# Tuning a minibinder against a PqqD family protein

The target is a PqqD family protein from Priestia megaterium, or possibly one domain of it: MNFQTSQNVVFTETDGEAVVLDIESGIYFGLDEVGVDIWKLIEQHGSSDKVKKNMLKMYDVQEEVLEVQLHTFLESLLEKGLITSV

The starting design is a 92-residue minibinder: QKKNMKKKKNGWFAVEAPLKDIVKNKRLSSKLTRKFLKTLIYKLKIIIKNLEKEEGSGEEIKKYKEKLKEAKILLKENKKVMKKEAKEALKQ

A model of the two together, with the target as the first chain:
């Protein structure tokens, strides 16, 4: 599946932690190190397959476990309006 | 050399909260909060400027100006937190 970050968000990262805000709702989300890596990969590639492939290079994790956890996280980002499907 | 990735019940979110609470949120560093608020202020000024040039609605412009005012207040509040942290570091 293909995604892009919403044009209505403000993302700021420093030292491996990040905040993303939906300007319209006024709700912010703090991302941990894994979430930050996934967010940046969405911005760079926009493809869930490419995000998965890059995450497997970066993290010591079984592909099957990552696939489930990544799917759940992407669905959460979609539900929160932080990313959109394209 | 690969990093560890532990299973998370709620995904990789550290916190979810309304903007008004961001300075008091101890799960976020005051450095990150400062950078975020400066970025937010910058983006809001651009949004307002564009709306004014394109004859955007007065209601919409007022909405973003109120958000900008809130962000500026939060940035001032965060500066007080940073000063307090710096004083505490000097006592060590």
């Amino acid at each position: 599946m293909n995604f892009q970050t919403s044009q209505n968000v403000v993302f700021t990262e420093t030292d491996g932690e990040a905040v993303v805000l939906d300007i319209e709702s006024g709700i912010y989300f703090g991302l941990d190190e894994v979430g930050v890596d996934i967010w940046k990969l969405i911005e760079q590639h926009g493809s869930s397959d490419k995000v998965k492939k890059n995450m497997l290079k970066m993290y010591d994790v079984q592909e099957e476990v990552l696939e489930v956890q990544l799917h759940t996280f992407l669905e959460s980002l979609l539900e929160k309006g932080l990313i959109t499907s394209v | 050399q690969k990093k560890n990735m532990k299973k998370k019940k709620n995904g990789w979110f550290a916190v979810e909260a309304p903007l008004k609470d961001i300075v008091k949120n101890k799960r976020l560093s005051s450095k990150l909060t400062r950078k975020f608020l400066k970025t937010l202020i910058y983006k809001l000024k651009i949004i307002i400027k564009n709306l004014e040039k394109e004859e955007g609605s007065g209601e919409e412009i007022k909405k973003y100006k109120e958000k900008l005012k809130e962000a500026k207040i939060l940035l001032k509040e965060n500066k007080k937190v940073m000063k307090k942290e710096a004083k505490e570091a000097l006592k060590q």

The site spans the target's strands and neighbouring helices. A binder strand pairs with the backbone of target Tyr28 and Gly30, the binder's N-terminal loop runs across the helices, and its own helices cover target Val10, Val19 and Leu21.

Nothing here was measured: the structures and all effects on binding come from a model. Each trial is compared with the reference, the best design so far, and substitutions always name binder residues.

## The paired strand and its approach

Trial 1 makes Ala14Phe, and the predicted effect is positive. Alanine offers only backbone hydrogen bonding to target Gly30. Phenylalanine keeps that and lays its ring against target Glu17, Gly30, Leu31 and Asp32, probably covering surface that a methyl group cannot reach. Binder Arg27 also forms a salt bridge with target Glu17, replacing a hydrogen bond from binder Ser29. This design becomes the reference.

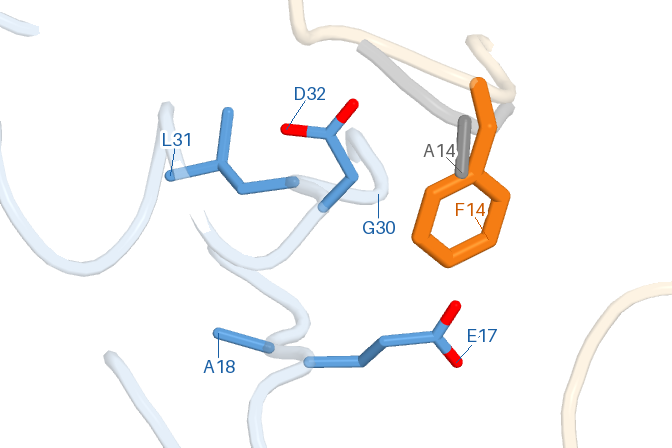
Ala14Phe beside target Glu17, Gly30, Leu31 and Asp32, with the old side chain gray, the new one orange and target residues blue. Here and below, any dashes link polar atoms that lie close in one sampled model; some don't hold up in repeat predictions, and the text doesn't count them.

With Glu16Val, trial 2 is expected to be a weaker binder. Glutamate touches target Ile27 and Phe29 and forms a salt bridge with Lys80, while valine retains only Phe29. Binder Phe13 also loses touch with target Ser76. Which change matters is unclear from this trial alone, and the reference stays.

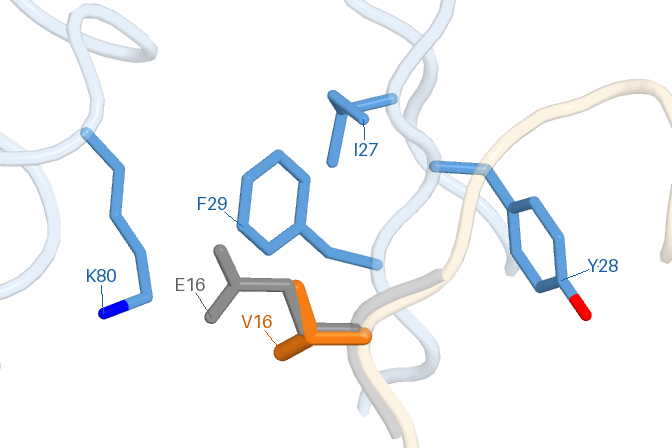
Glu16Val with target Ile27, Tyr28, Phe29 and Lys80.

Phe13Tyr, in trial 3, leaves the design about as likely to bind, by the model. Phenylalanine nestles among target Phe29, Leu31, Phe73, Ser76, Leu77 and Lys80. With a hydroxyl added, the ring holds only Leu31 and Lys80, which suggests that the full set is not essential. Phenylalanine stays in the reference.

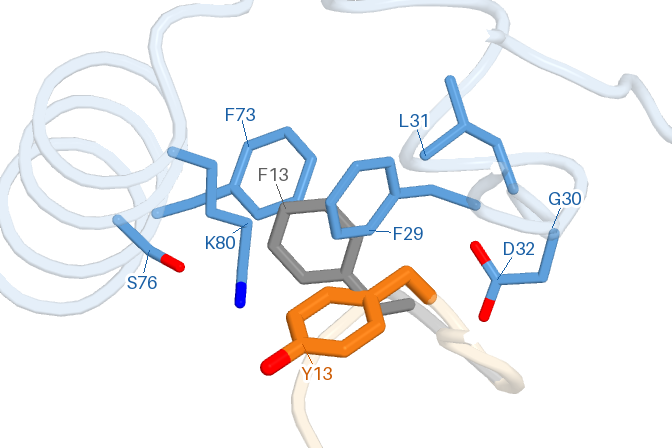
Phe13Tyr among target Phe29, Leu31, Phe73, Ser76 and Lys80.

Trial 4 introduces Lys3Gln, with a neutral predicted effect. Glutamine gives up the salt bridges to target Glu33 and Asp37, but keeps the contact with Tyr59 and the backbone hydrogen bonds to Met58 and Asp60. Exposed charge pairs compete with water, which may be why they seem dispensable. The reference is unchanged.

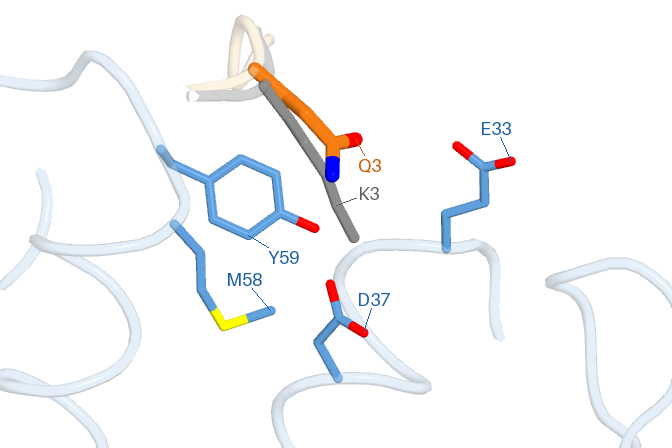
Lys3Gln near target Glu33, Asp37, Met58 and Tyr59.

In trial 5, Glu16Gly is expected to bind about as well as the reference, which stays. Glycine only grazes target Tyr28 and Phe29, the bridge to Lys80 is gone, and binder Leu19 slips off target Leu21. Losing the bridge therefore cannot by itself explain trial 2. Valine's branched shape may fit poorly here, though the contacts do not show it.

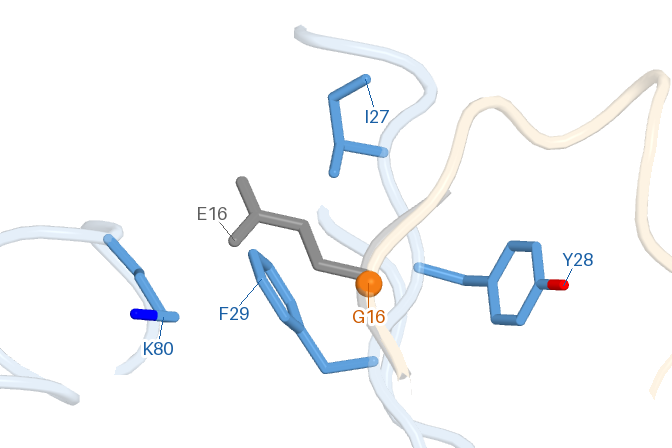
Glu16Gly with target Ile27, Tyr28, Phe29 and Lys80.

## The N-terminal loop

Trial 6 makes Trp12Asn, and the model finds binding about equally likely. Tryptophan rests against target Asp32, Val34, Ile38, Gln69 and Phe73. The smaller asparagine loses Ile38 and Gln69, but touches Gly35 and adds a hydrogen bond to Asp32 while keeping the backbone pairing there. Polar bonding may make up for lost burial. Tryptophan is retained.

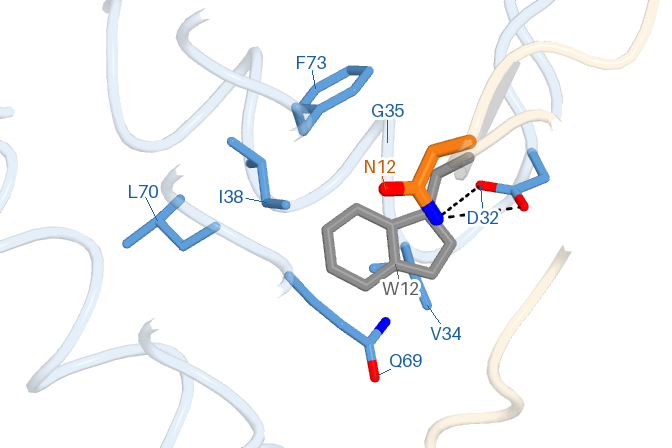
Trp12Asn among target Asp32, Val34, Gly35, Ile38, Gln69 and Phe73.

The predicted effect of Met5Gln/Asn25Leu, trial 7, is negligible. Glutamine stays against target Tyr59 and Val61, trading methionine's hydrophobic contacts with Val34 and Leu66 for a hydrogen bond to Gln69. Leucine cannot make asparagine's hydrogen bond to target Tyr28 and only brushes the ring. The separate effects are unknown, and neither substitution is kept.

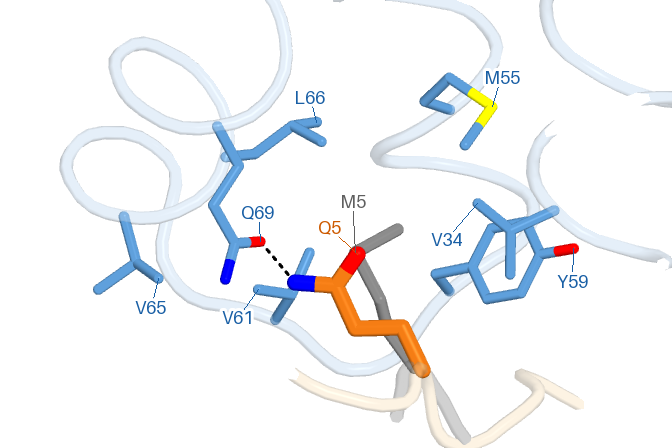
Met5Gln with target Val34, Tyr59, Val61, Leu66 and Gln69.

## The face over the target's strands

Trial 8 pairs Leu32Phe/Tyr64Val and is expected to be neither a stronger nor a weaker binder. Phenylalanine covers the same target residues as leucine: Thr12, Glu13, Thr14, Ala18 and Val19. Valine loses tyrosine's contact with target Ile23 and its hydrogen bond to Glu24, suggesting that this edge contributes little. The reference stands.

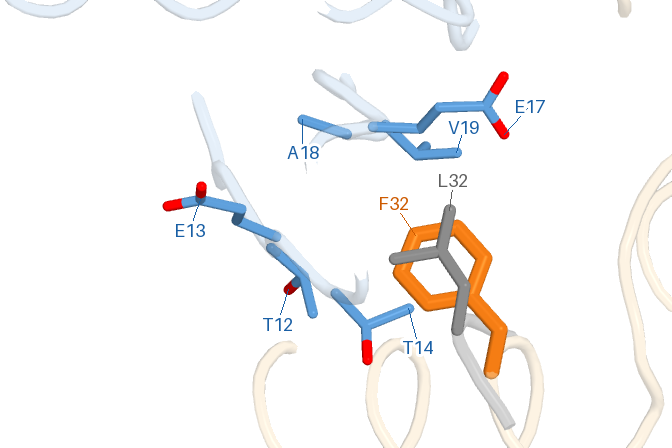
Leu32Phe over target Thr12, Glu13, Thr14, Ala18 and Val19.

Ile22Val follows in trial 9, with no real change in predicted binding. Although a carbon shorter, valine still leans on target Tyr28, so a small hydrophobe seems sufficient. Binder Leu19 again leaves target Leu21. The substitution is not adopted.

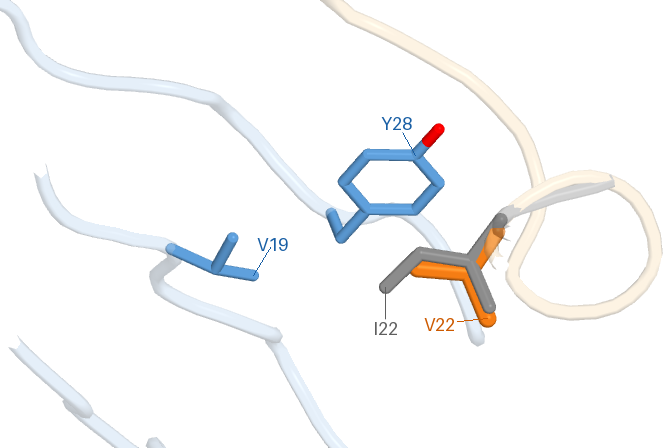
Ile22Val beside target Val19 and Tyr28.

## Polar positions around the rim

For Glu16Gln, trial 10, the predicted effect is neutral. Glutamine has nearly glutamate's shape and preserves the contacts with target Ile27 and Phe29, but has no charge to pair with Lys80. As with glycine, the salt bridge appears optional. The reference keeps glutamate.

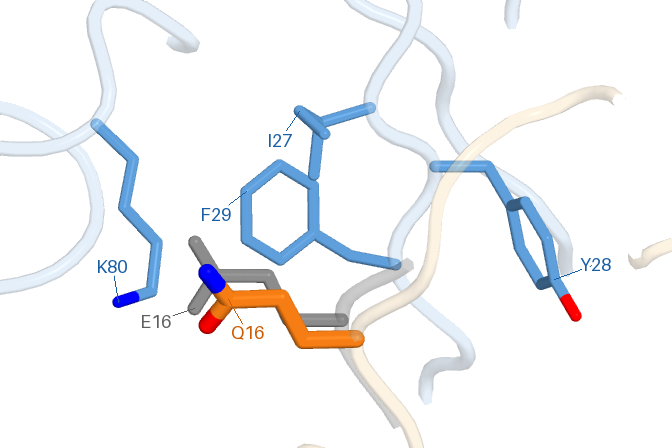
Glu16Gln with target Ile27, Tyr28, Phe29 and Lys80.

Trial 11 combines Lys3Asn/Met5Tyr, which is no more or less likely to bind, by the model. Asparagine drops the bridges to target Glu33 and Asp37 while the backbone pairing holds. Tyrosine loses target Val34, keeps Tyr59, Val61 and Leu66, and hydrogen bonds to Gln69. The loop seems to accept varied side chains, and neither substitution is carried forward.

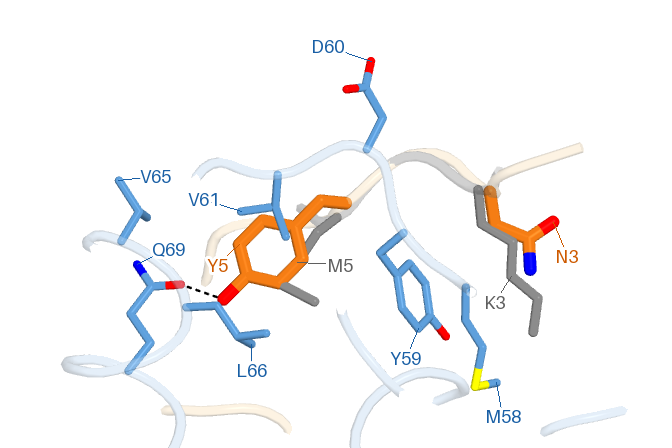
Lys3Asn/Met5Tyr along target Met58, Tyr59, Asp60, Val61, Leu66 and Gln69.

With Lys67Arg in trial 12, expected binding is essentially the same. Both side chains are long, positive donors that hydrogen bond to the backbone of target Ile23. Arginine finds no additional partner, and lysine remains.

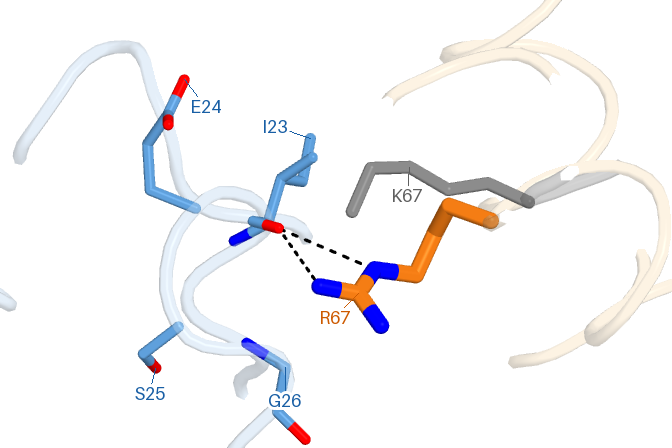
Lys67Arg near target Ile23, Glu24, Ser25 and Gly26.

Lys8His/Tyr64Asn, trial 13, has little predicted effect either way. Histidine turns a salt bridge with target Asp32 into a hydrogen bond. Asparagine, like valine before it, lets go of target Ile23 and Glu24, further evidence that binder Tyr64 is not essential. The reference carries on.

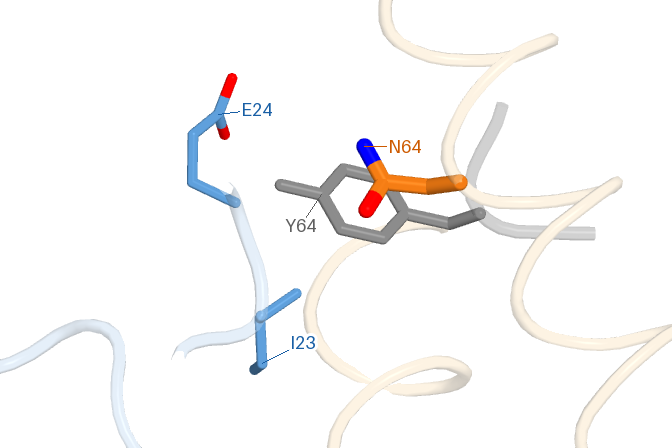
Tyr64Asn beside target Ile23 and Glu24.

## Around target Leu31 and Leu21

Trial 14 makes Phe13Trp/Phe14Arg, and the design is less likely to bind, by the model. Tryptophan keeps all of phenylalanine's neighbours and reaches target Leu82. Arginine still lies along target Gly30, Leu31 and Asp32, and forms a salt bridge with Glu17 as binder Arg27 loses its own. Crowding at position 13 or losing the ring at 14 could be responsible, but the trial cannot separate them. Both are discarded.

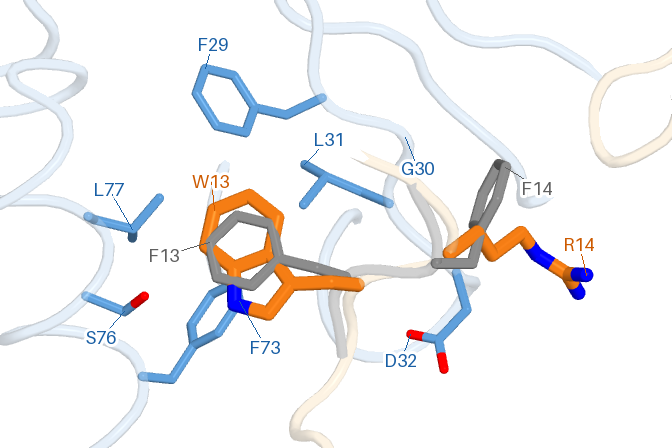
Phe13Trp/Phe14Arg with target Phe29, Gly30, Leu31, Asp32, Phe73 and Leu77.

Trial 15 makes Phe13Leu/Leu40Tyr, and the design is expected to be a stronger binder. Leucine holds target Phe29, Leu31 and Lys80 but releases Phe73, Ser76 and Leu77. Tyrosine extends position 40 from target Leu21 to Ile23. Binder Val15 now meets target Phe29 and binder Ile22 meets target Val19, while binder Phe14 leaves target Glu17. The smaller leucine may let the strand settle, or tyrosine may cover more hydrophobic surface, but neither is tested alone. Both join Phe14 in the new reference.

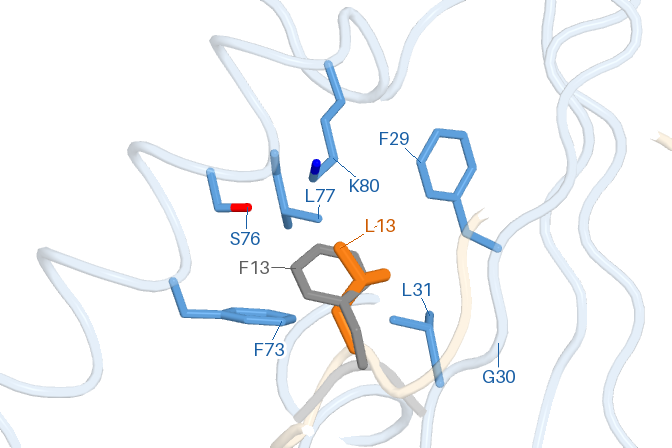
Phe13Leu among target Phe29, Leu31, Phe73, Ser76, Leu77 and Lys80.

Lys6Ser/Leu19Ile, in trial 16, leaves predicted binding level with the new reference. Neither lysine nor serine steadily contacts the target. Isoleucine keeps leucine's contact with target Leu21 and its backbone hydrogen bond to Gly26, and fits more closely against that glycine. Binder Ile22 loses target Val19. The two isomers appear similarly suitable, and neither substitution is kept.

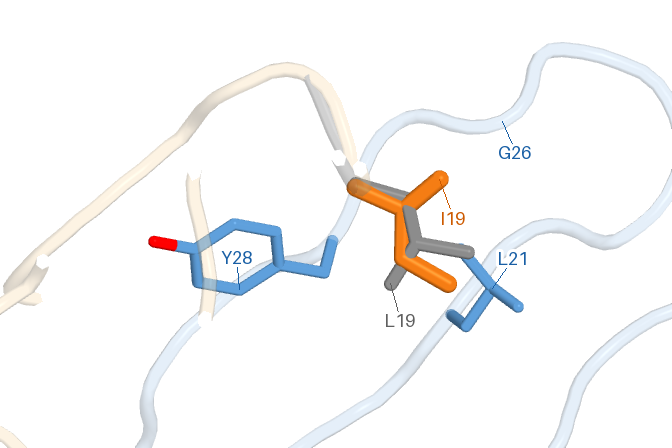
Leu19Ile with target Leu21, Gly26 and Tyr28.

In trial 17, Trp12Phe/Ile22Leu is about as likely to bind as the reference, by the model. Phenylalanine keeps tryptophan's contacts, including target Val34, Ile38 and Phe73, and adds Gly35, so the smaller ring seems adequate. Leucine stays on target Tyr28 but loses Val19. Small gains and losses elsewhere may offset each other, and the reference is unchanged.

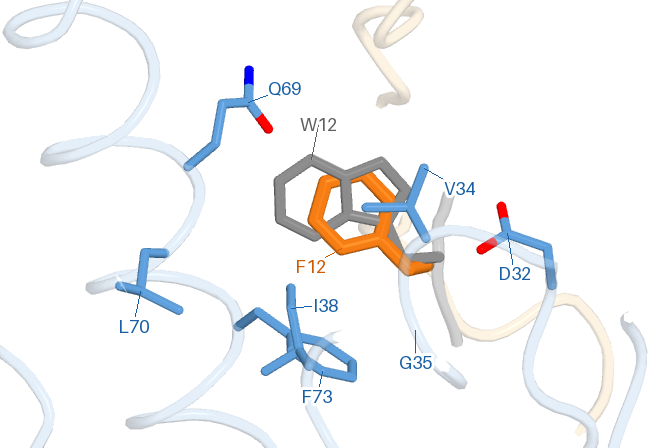
Trp12Phe among target Asp32, Val34, Gly35, Ile38, Gln69 and Phe73.

## What this target wants

The best design is that of trial 15, carrying Phe13Leu/Ala14Phe/Leu40Tyr. It is expected to be a stronger binder than the starting design, and its interface is predicted with confidence.

Its sequence is: QKKNMKKKKNGWLFVEAPLKDIVKNKRLSSKLTRKFLKTYIYKLKIIIKNLEKEEGSGEEIKKYKEKLKEAKILLKENKKVMKKEAKEALKQ

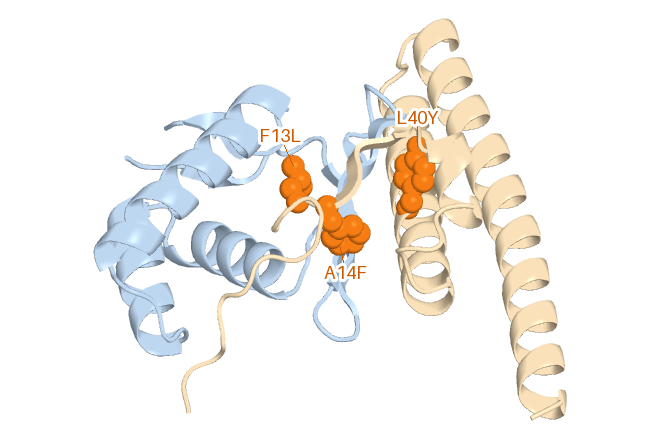
The final complex, with the target pale blue, the binder pale orange and side chains that differ from the start as orange spheres.

The predictions favor a binder that pairs its backbone with target Gly26, Tyr28, Gly30 and Asp32 and surrounds that strand with well-sized hydrophobic side chains. The clearest preference is for phenylalanine over alanine at binder position 14. Leucine at 13, against target Phe29 and Leu31, is favored together with tyrosine at 40, over target Leu21 and Ile23.

Binder positions 19, 22 and 32 cover the target's strands and accept the similar hydrophobes tried, while binder Phe36 sits among them untested. Position 12, facing target Val34 and Phe73, tolerates either an aromatic ring or a hydrogen-bonding asparagine. The salt bridges from binder positions 3, 8 and 16 and the hydrogen bond from 64 each appear optional.

The predictions argue against valine at 16 and against tryptophan at 13 combined with arginine at 14. They also caution against choosing a side chain just because it touches more of the target: position 13 reaches furthest in a design predicted to be weaker, and gives up contacts in the one predicted to be strongest.